A nanobody against an MPN domain-containing protein

The binder covers a stretch of an MPN domain-containing protein where a helix carrying both greasy and charged side chains lies near loops rich in aromatic residues. Every structure and binding outcome here is computed, and none has been measured. Residues are numbered sequentially along each chain, not by an antibody scheme.

Target: MIALEEGHIDEIRQHGERDYPFECCGLMLGRFDGGRKNVVETYPISNAREEAAKRNRFLIRPEELMRGEKRAREQGLDVVGFYHSHPDDRAVPSQYDLEHAWPTYSYIVIAVEKGHAADLRSWQMESDRSRFNEEEITGGLLTPERNNHASHHHHTHAFATVRRRRI

Starting nanobody: QVQLQESGGGLVEAGGSLRLSCLGSGLISGSFGMGWFRQAPGKEREFVASIGLYFGSTNYADSVKGRFTISRDNAKNTVYLQMSSLKPEDTAVYYCAGNELFEPIVWGQGTQVTVSS

Predicted complex (target, then binder):
Amino acid sequence: MIALEEGHIDEIRQHGERDYPFECCGLMLGRFDGGRKNVVETYPISNAREEAAKRNRFLIRPEELMRGEKRAREQGLDVVGFYHSHPDDRAVPSQYDLEHAWPTYSYIVIAVEKGHAADLRSWQMESDRSRFNEEEITGGLLTPERNNHASHHHHTHAFATVRRRRI
Amino acid sequence: QVQLQESGGGLVEAGGSLRLSCLGSGLISGSFGMGWFRQAPGKEREFVASIGLYFGSTNYADSVKGRFTISRDNAKNTVYLQMSSLKPEDTAVYYCAGNELFEPIVWGQGTQVTVSS
């Protein structure tokens, strides 16, 4: 599970809305605590996309990732995960996401529907890299607005299968 | 284009130690994360350990925590897995893996580790 405060969630939502119709991305800096991740800071990264034709992909330059890891280390933190947005699509990892993910990190996906932040979910890759499982978000009282439409069925999120989007 | 090559596998007695190496070529020192997976006979592949890009944050599967240590030598573009207190259940093919963030994972060919009782 991952602990996020409401302020971190708001920052991610605002970043997704600001960058719409392009994917936003960033790091989550915090601490590993047993099977938990405690987020202390979000670290937004500029998507290096040059054109709108790449709406369902983003690029993080090596020097930007290096700066984020350096910031984490200087503050006694780790990179515990990543976030990115899906413009006009669901908060579910794609097949492309499945092919690139590591089992230890949390992957937040936020849906941004017509420029408005919608579902925000956290995902963790299985140790065998076969699938993402939805990860519980804790660390603050979630507002009813966030969960109004999210009926959570443990059976459905444990075996989520993600299809690769066609470009 | 990054290529990964494992070495250091072999036969070792239970309680013994072994060091695996993974040599990377290409643009490995930048944002490239690296780690180890393993696959035992008749089992699914599983995560073993990973090491972060520049500052060496490490993560371990619970089954190996305290016995295995991952480390990196950036000057040699090499990642190591130091395995200690080896058990027969550690017998597997060990795969080095890595990628730049959100790029496809690149896999090595694997190296066999066999722990005899």

At the outset, the binder's CDR2 lies against the target helix running from Pro62 to Arg73. CDR3 reaches target Phe58, Ile60 and His100, while the framework rests on target Trp102, Pro103, Ser127 and Arg129. Each variant is compared with the working design, the best one so far.

The variant changing methionine 34 to isoleucine and asparagine 99 to methionine will presumably bind far more weakly than the starting design. Binder Met34 only grazes target Trp102, but Asn99 in CDR3 hydrogen-bonds to Trp102 and to the backbone of target His100. Methionine cannot replace that amide, a plausible cause, although the changes are not separated and the variant has no reliable pose.

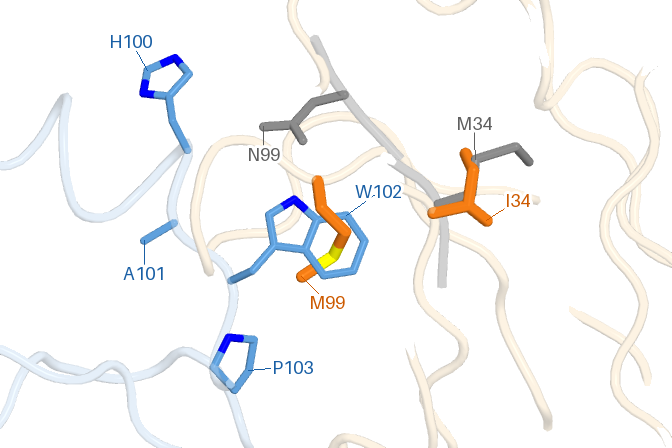
Asparagine 99 to methionine and methionine 34 to isoleucine, overlaid on the earlier pose near target His100 and Trp102, with old side chains gray, new ones orange and target residues blue. Throughout, dashed lines are the polar contacts of just the one model drawn; the discussion ignores those that don't recur across predictions.

The binder is changed by taking phenylalanine 102 to isoleucine, and what follows is a predicted loss of binding. This CDR3 ring packs against target Phe58 and Ile60, with its backbone bonded to Tyr96. The variant cannot be placed with confidence, but a short, branched side chain probably fills that space poorly.

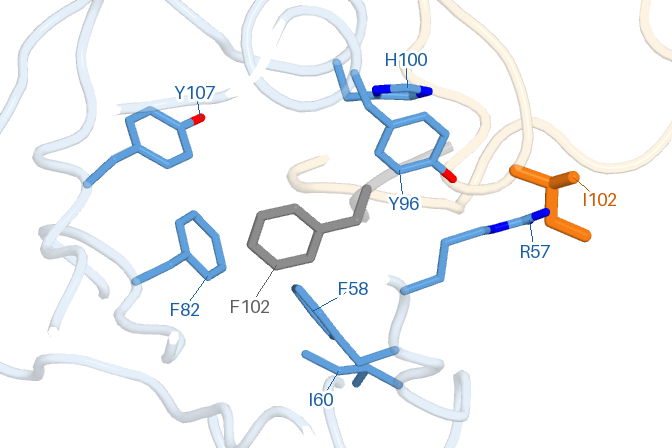
Phenylalanine 102 to isoleucine, overlaid on the earlier pose near target Phe58, Ile60 and Tyr96.

With serine 50 altered to threonine, the modelled grip stays about as it was. Both residues sit in CDR2 against target Trp102, so the extra methyl seems tolerated without adding anything. Serine stays.

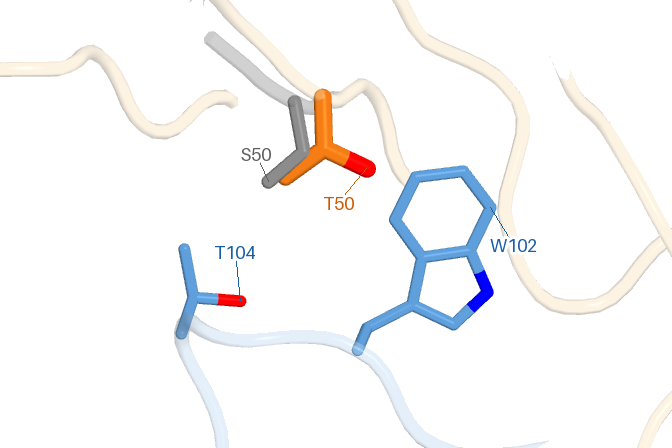
Serine 50 to threonine beside target Trp102 and Thr104.

Changing phenylalanine 55 to threonine together with glycine 98 to phenylalanine is expected to weaken binding. Binder Phe55 lies along target Glu69, Lys70 and Arg73, while Gly98 in CDR3 just brushes Trp102. No dependable pose emerges. Losing the ring on the helix could be responsible, as could crowding where glycine was.

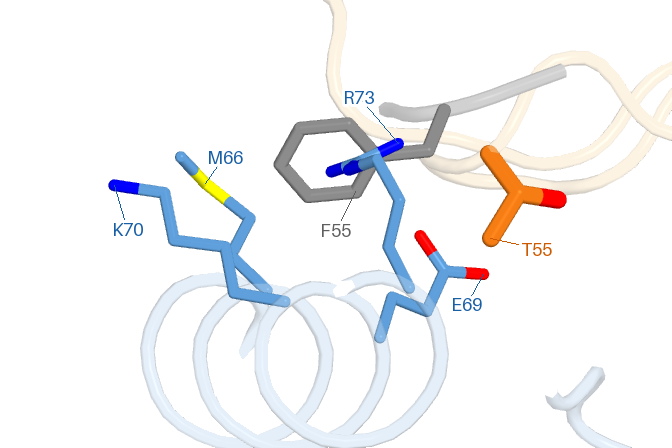
Phenylalanine 55 to threonine near target Glu69, Lys70 and Arg73.

Serine 50 is next changed to alanine, and the predicted effect is impaired binding. Serine's contact with target Trp102 has no counterpart to inspect, since the variant's placement is uncertain. Because threonine is tolerated, the hydroxyl or its modest bulk may matter, though serine shows no hydrogen bond to the target.

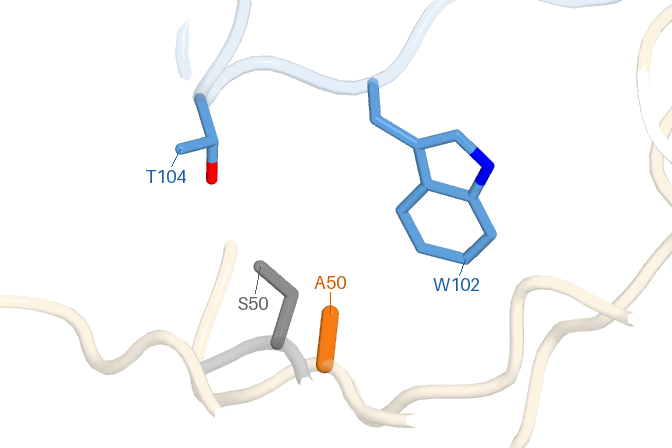
Serine 50 to alanine beside target Trp102 and Thr104.

The binder is altered by glycine 52 to arginine and glutamate 103 to serine, and its computed grip tightens greatly. Where glycine hardly reached target Glu69, the CDR2 arginine forms salt bridges with Glu69 and Asp78, packs against Val79 and hydrogen-bonds to Tyr105. Position 103 in CDR3 stays marginal, though serine removes a negative charge near target Glu99. Binder Phe47 also gains contact with target Trp102, and binder Phe102 with His100. Arginine meeting an acidic patch is the likelier explanation, but neither change is tested alone. Both enter the working design.

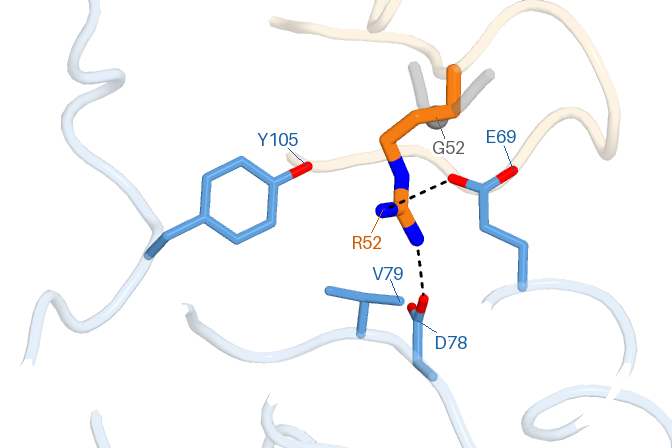
Glycine 52 to arginine among target Glu69, Asp78, Val79 and Tyr105.

The isoleucine 105 to proline variant will presumably bind much more weakly. In the working design this CDR3 residue makes a backbone hydrogen bond with target Glu99 and packs against His100, Trp102 and Arg129. Proline keeps only Arg129, and binder Asn99 loses its bond to target His100. Proline has no backbone NH to donate and restricts the loop, which probably explains the damage.

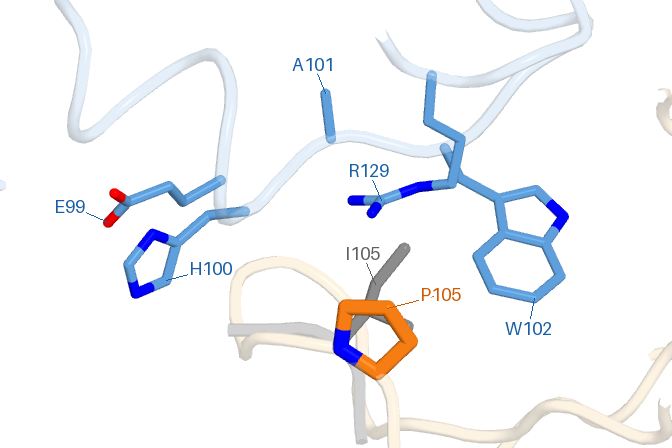
Isoleucine 105 to proline near target Glu99, His100, Trp102 and Arg129.

Changing the binder's phenylalanine 32 to leucine brings a large predicted drop in binding. The CDR1 ring nestles among target Leu65, Phe82, Trp102 and Tyr105, whereas leucine makes only glancing contacts. Binder Asn99 also loses its hydrogen bonds to the target. A full aromatic ring seems necessary to fill this site and support its neighbors.

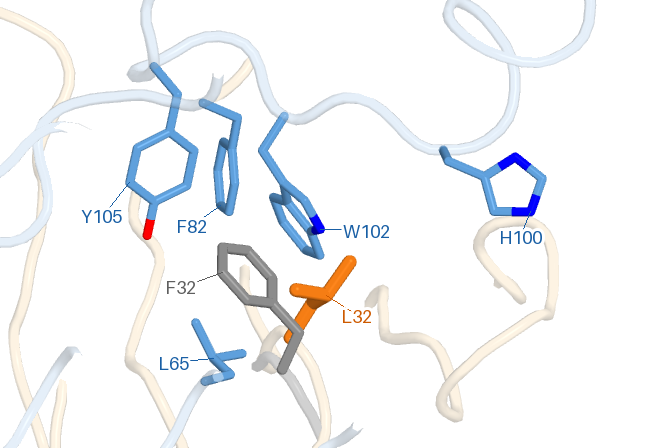
Phenylalanine 32 to leucine among target Leu65, Phe82, Trp102 and Tyr105.

When asparagine 59 becomes aspartate, the modelled grip loosens sharply. The CDR2 asparagine packs against the target's Phe32 and Thr104. Aspartate hydrogen-bonds to Thr104 but leaves Phe32, and binder Arg52 loses its salt bridge to target Glu69. The added negative charge may compete for the arginine or sit badly near the target's acids.

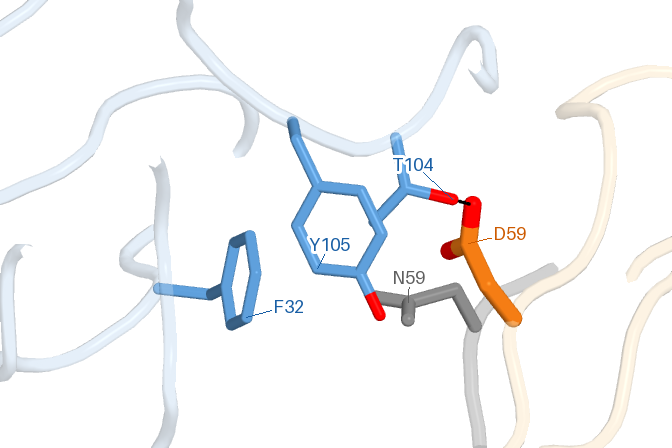
Asparagine 59 to aspartate beside target Phe32, Thr104 and Tyr105.

The serine 31 to valine variant is expected to bind on par with the working design. This CDR1 serine only skims target Leu65, and valine makes no lasting contact, so the position appears peripheral. The change is not kept.

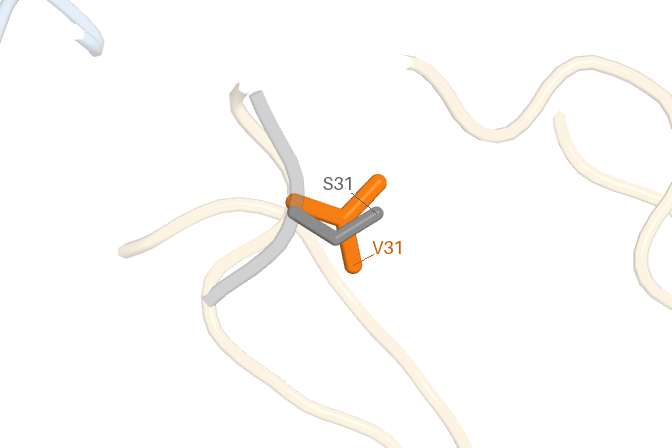
Serine 31 to valine, with no target residue close enough to draw.

The binder's phenylalanine 102 is changed to histidine, and predicted binding suffers. Phenylalanine now packs against target Ile60, Phe82 and His100. Histidine lies against target Phe58, Leu59 and Ile60 and hydrogen-bonds to the Ile60 backbone, but gives up Phe82. The new polar contact apparently does not repay the lost hydrophobic packing.

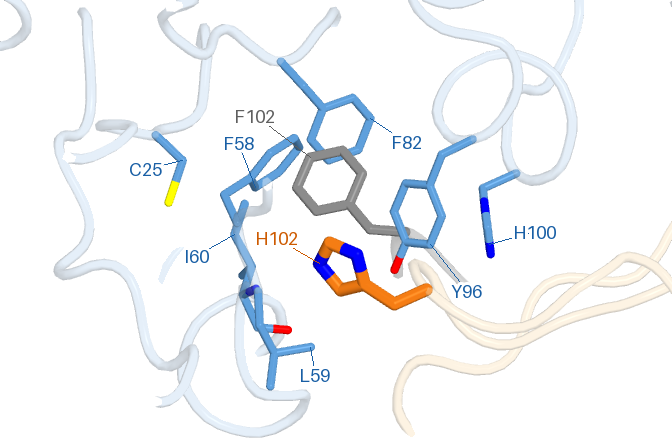
Phenylalanine 102 to histidine near target Phe58, Leu59, Ile60 and Phe82.

Altering glycine 33 to leucine tightens the computed grip. Glycine in CDR1 scarcely meets target Trp102, while leucine packs against it, and binder Ala97 now does too, although Phe47 loses target Thr104. The leucine probably fills a gap beside the indole, and it joins the working design.

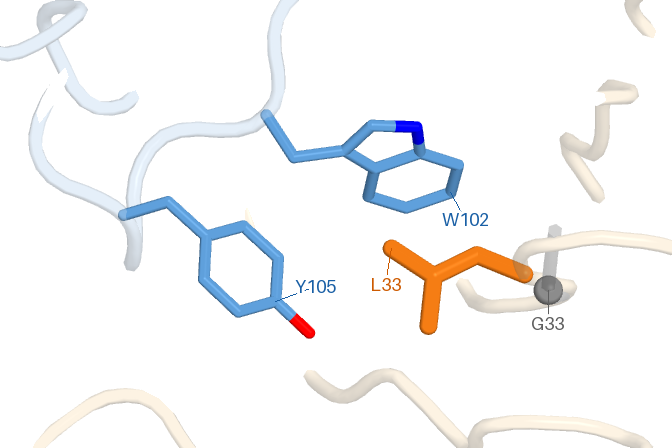
Glycine 33 to leucine beside target Trp102 and Tyr105.

The tyrosine 54 to phenylalanine variant will presumably bind about as well as the working design. Either ring in CDR2 rests on target Met66, suggesting that the hydroxyl contributes little. Tyrosine remains.

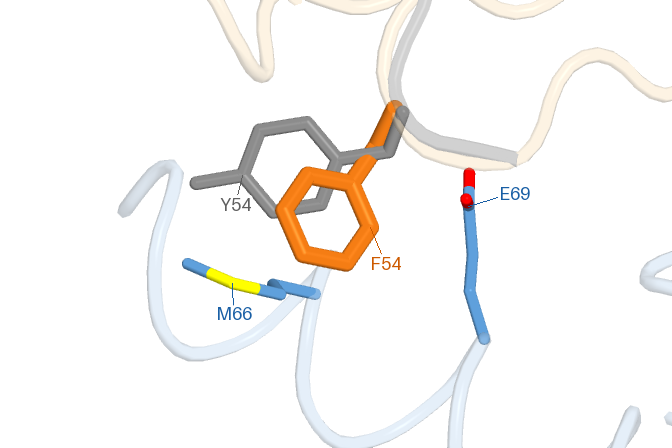
Tyrosine 54 to phenylalanine near target Met66 and Glu69.

The binder is changed by phenylalanine 32 to tyrosine, and the prediction is enhanced binding. The ring keeps target Leu65 and Phe82, trades Tyr105 for Glu69, and hydrogen-bonds to that glutamate. Binder Asn59 gains a hydrogen bond to target Tyr105, and binder Phe102 reaches Cys25. Unlike leucine, tyrosine preserves the aromatic bulk, and its hydroxyl seems well placed for the acid at the site's edge. It is carried forward.

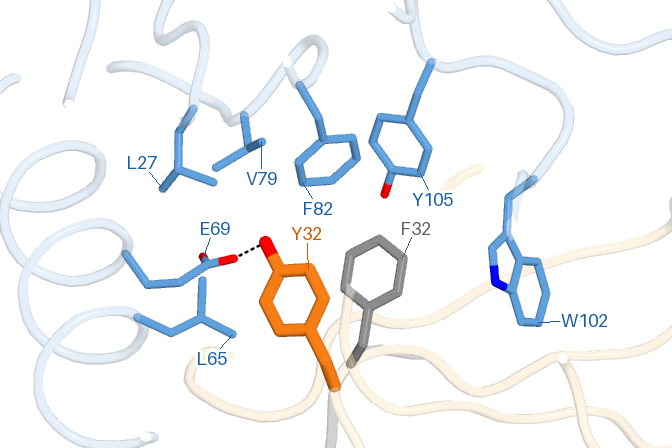
Phenylalanine 32 to tyrosine among target Leu65, Glu69, Phe82 and Tyr105.

With the binder's phenylalanine 102 altered to methionine, the predicted grip loosens. Methionine retains target His100 and the backbone bond to Tyr96 but loses Cys25, Phe58, Ile60 and Phe82. Taken with isoleucine and histidine, this suggests a pocket that wants a side chain both aromatic and nonpolar.

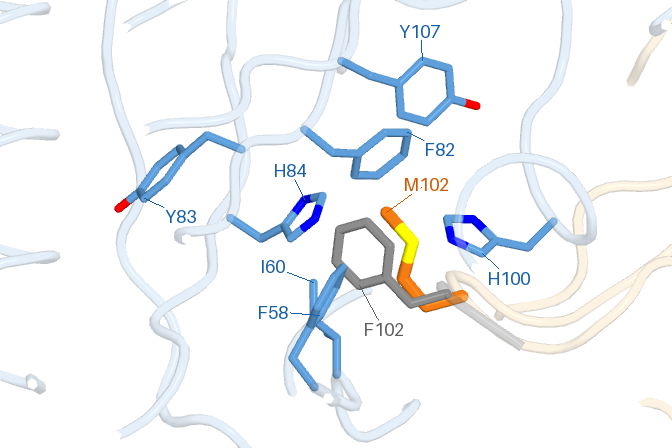
Phenylalanine 102 to methionine near target Phe58, Ile60, Phe82 and His100.

The variant combining leucine 33 to isoleucine with tyrosine 54 to phenylalanine is expected to bind much like the working design. Isoleucine keeps target Trp102 but not Tyr105, while phenylalanine keeps Leu65, Met66 and Glu69 and adds Pro62. Both swaps preserve hydrophobic character, which may explain the even result. Neither is adopted.

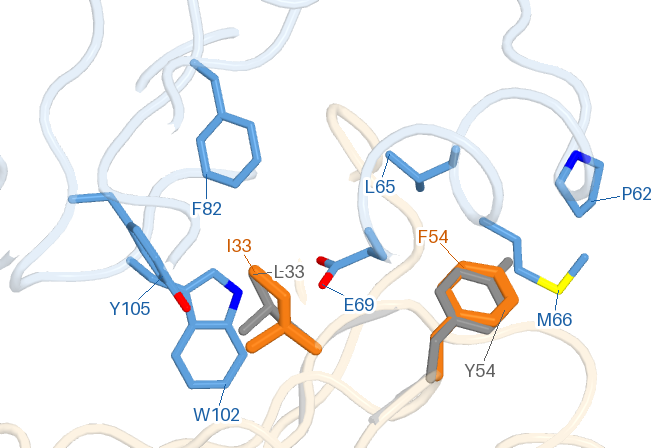
Tyrosine 54 to phenylalanine and leucine 33 to isoleucine near target Pro62, Met66, Trp102 and Tyr105.

The best design overall carries phenylalanine 32 to tyrosine, glycine 33 to leucine, glycine 52 to arginine and glutamate 103 to serine. Its interface is modelled with confidence, and it is predicted to bind far better than the start.

Final nanobody: QVQLQESGGGLVEAGGSLRLSCLGSGLISGSYLMGWFRQAPGKEREFVASIRLYFGSTNYADSVKGRFTISRDNAKNTVYLQMSSLKPEDTAVYYCAGNELFSPIVWGQGTQVTVSS

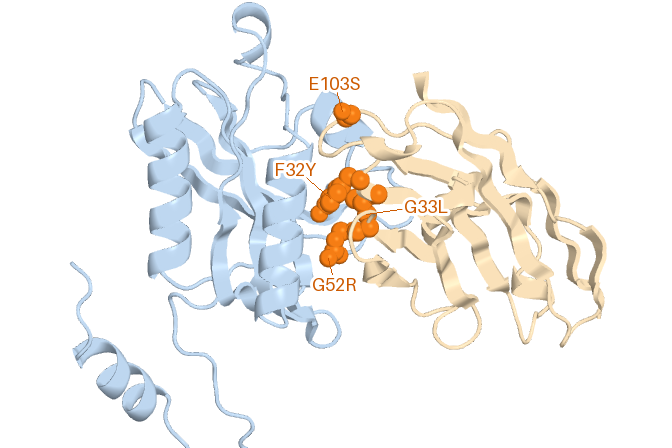
The final complex, with the target pale blue, the binder pale orange and side chains that differ from the start as orange spheres.

The predictions favor a binder that fills this target's hydrophobic sites and answers the acids beside them. That means phenylalanine at binder position 102, against target Phe58, Ile60 and Phe82, and tyrosine at 32, joining packing on Leu65 and Phe82 to a bond with Glu69. Target Trp102 is best covered by an aliphatic side chain such as leucine at 33, with serine or threonine at 50. Arginine at 52, introduced alongside serine at 103, suits target Glu69 and Asp78. Binder Ile105 is worth keeping for its backbone bond and packing, as are Asn99 and Phe55, on less direct evidence. Position 54 accepts either ring tried, and 31 appears to matter little. The changes to avoid are proline at 105, an acid at 59, alanine at 50, and smaller or non-aromatic replacements for the rings at 32 and 102.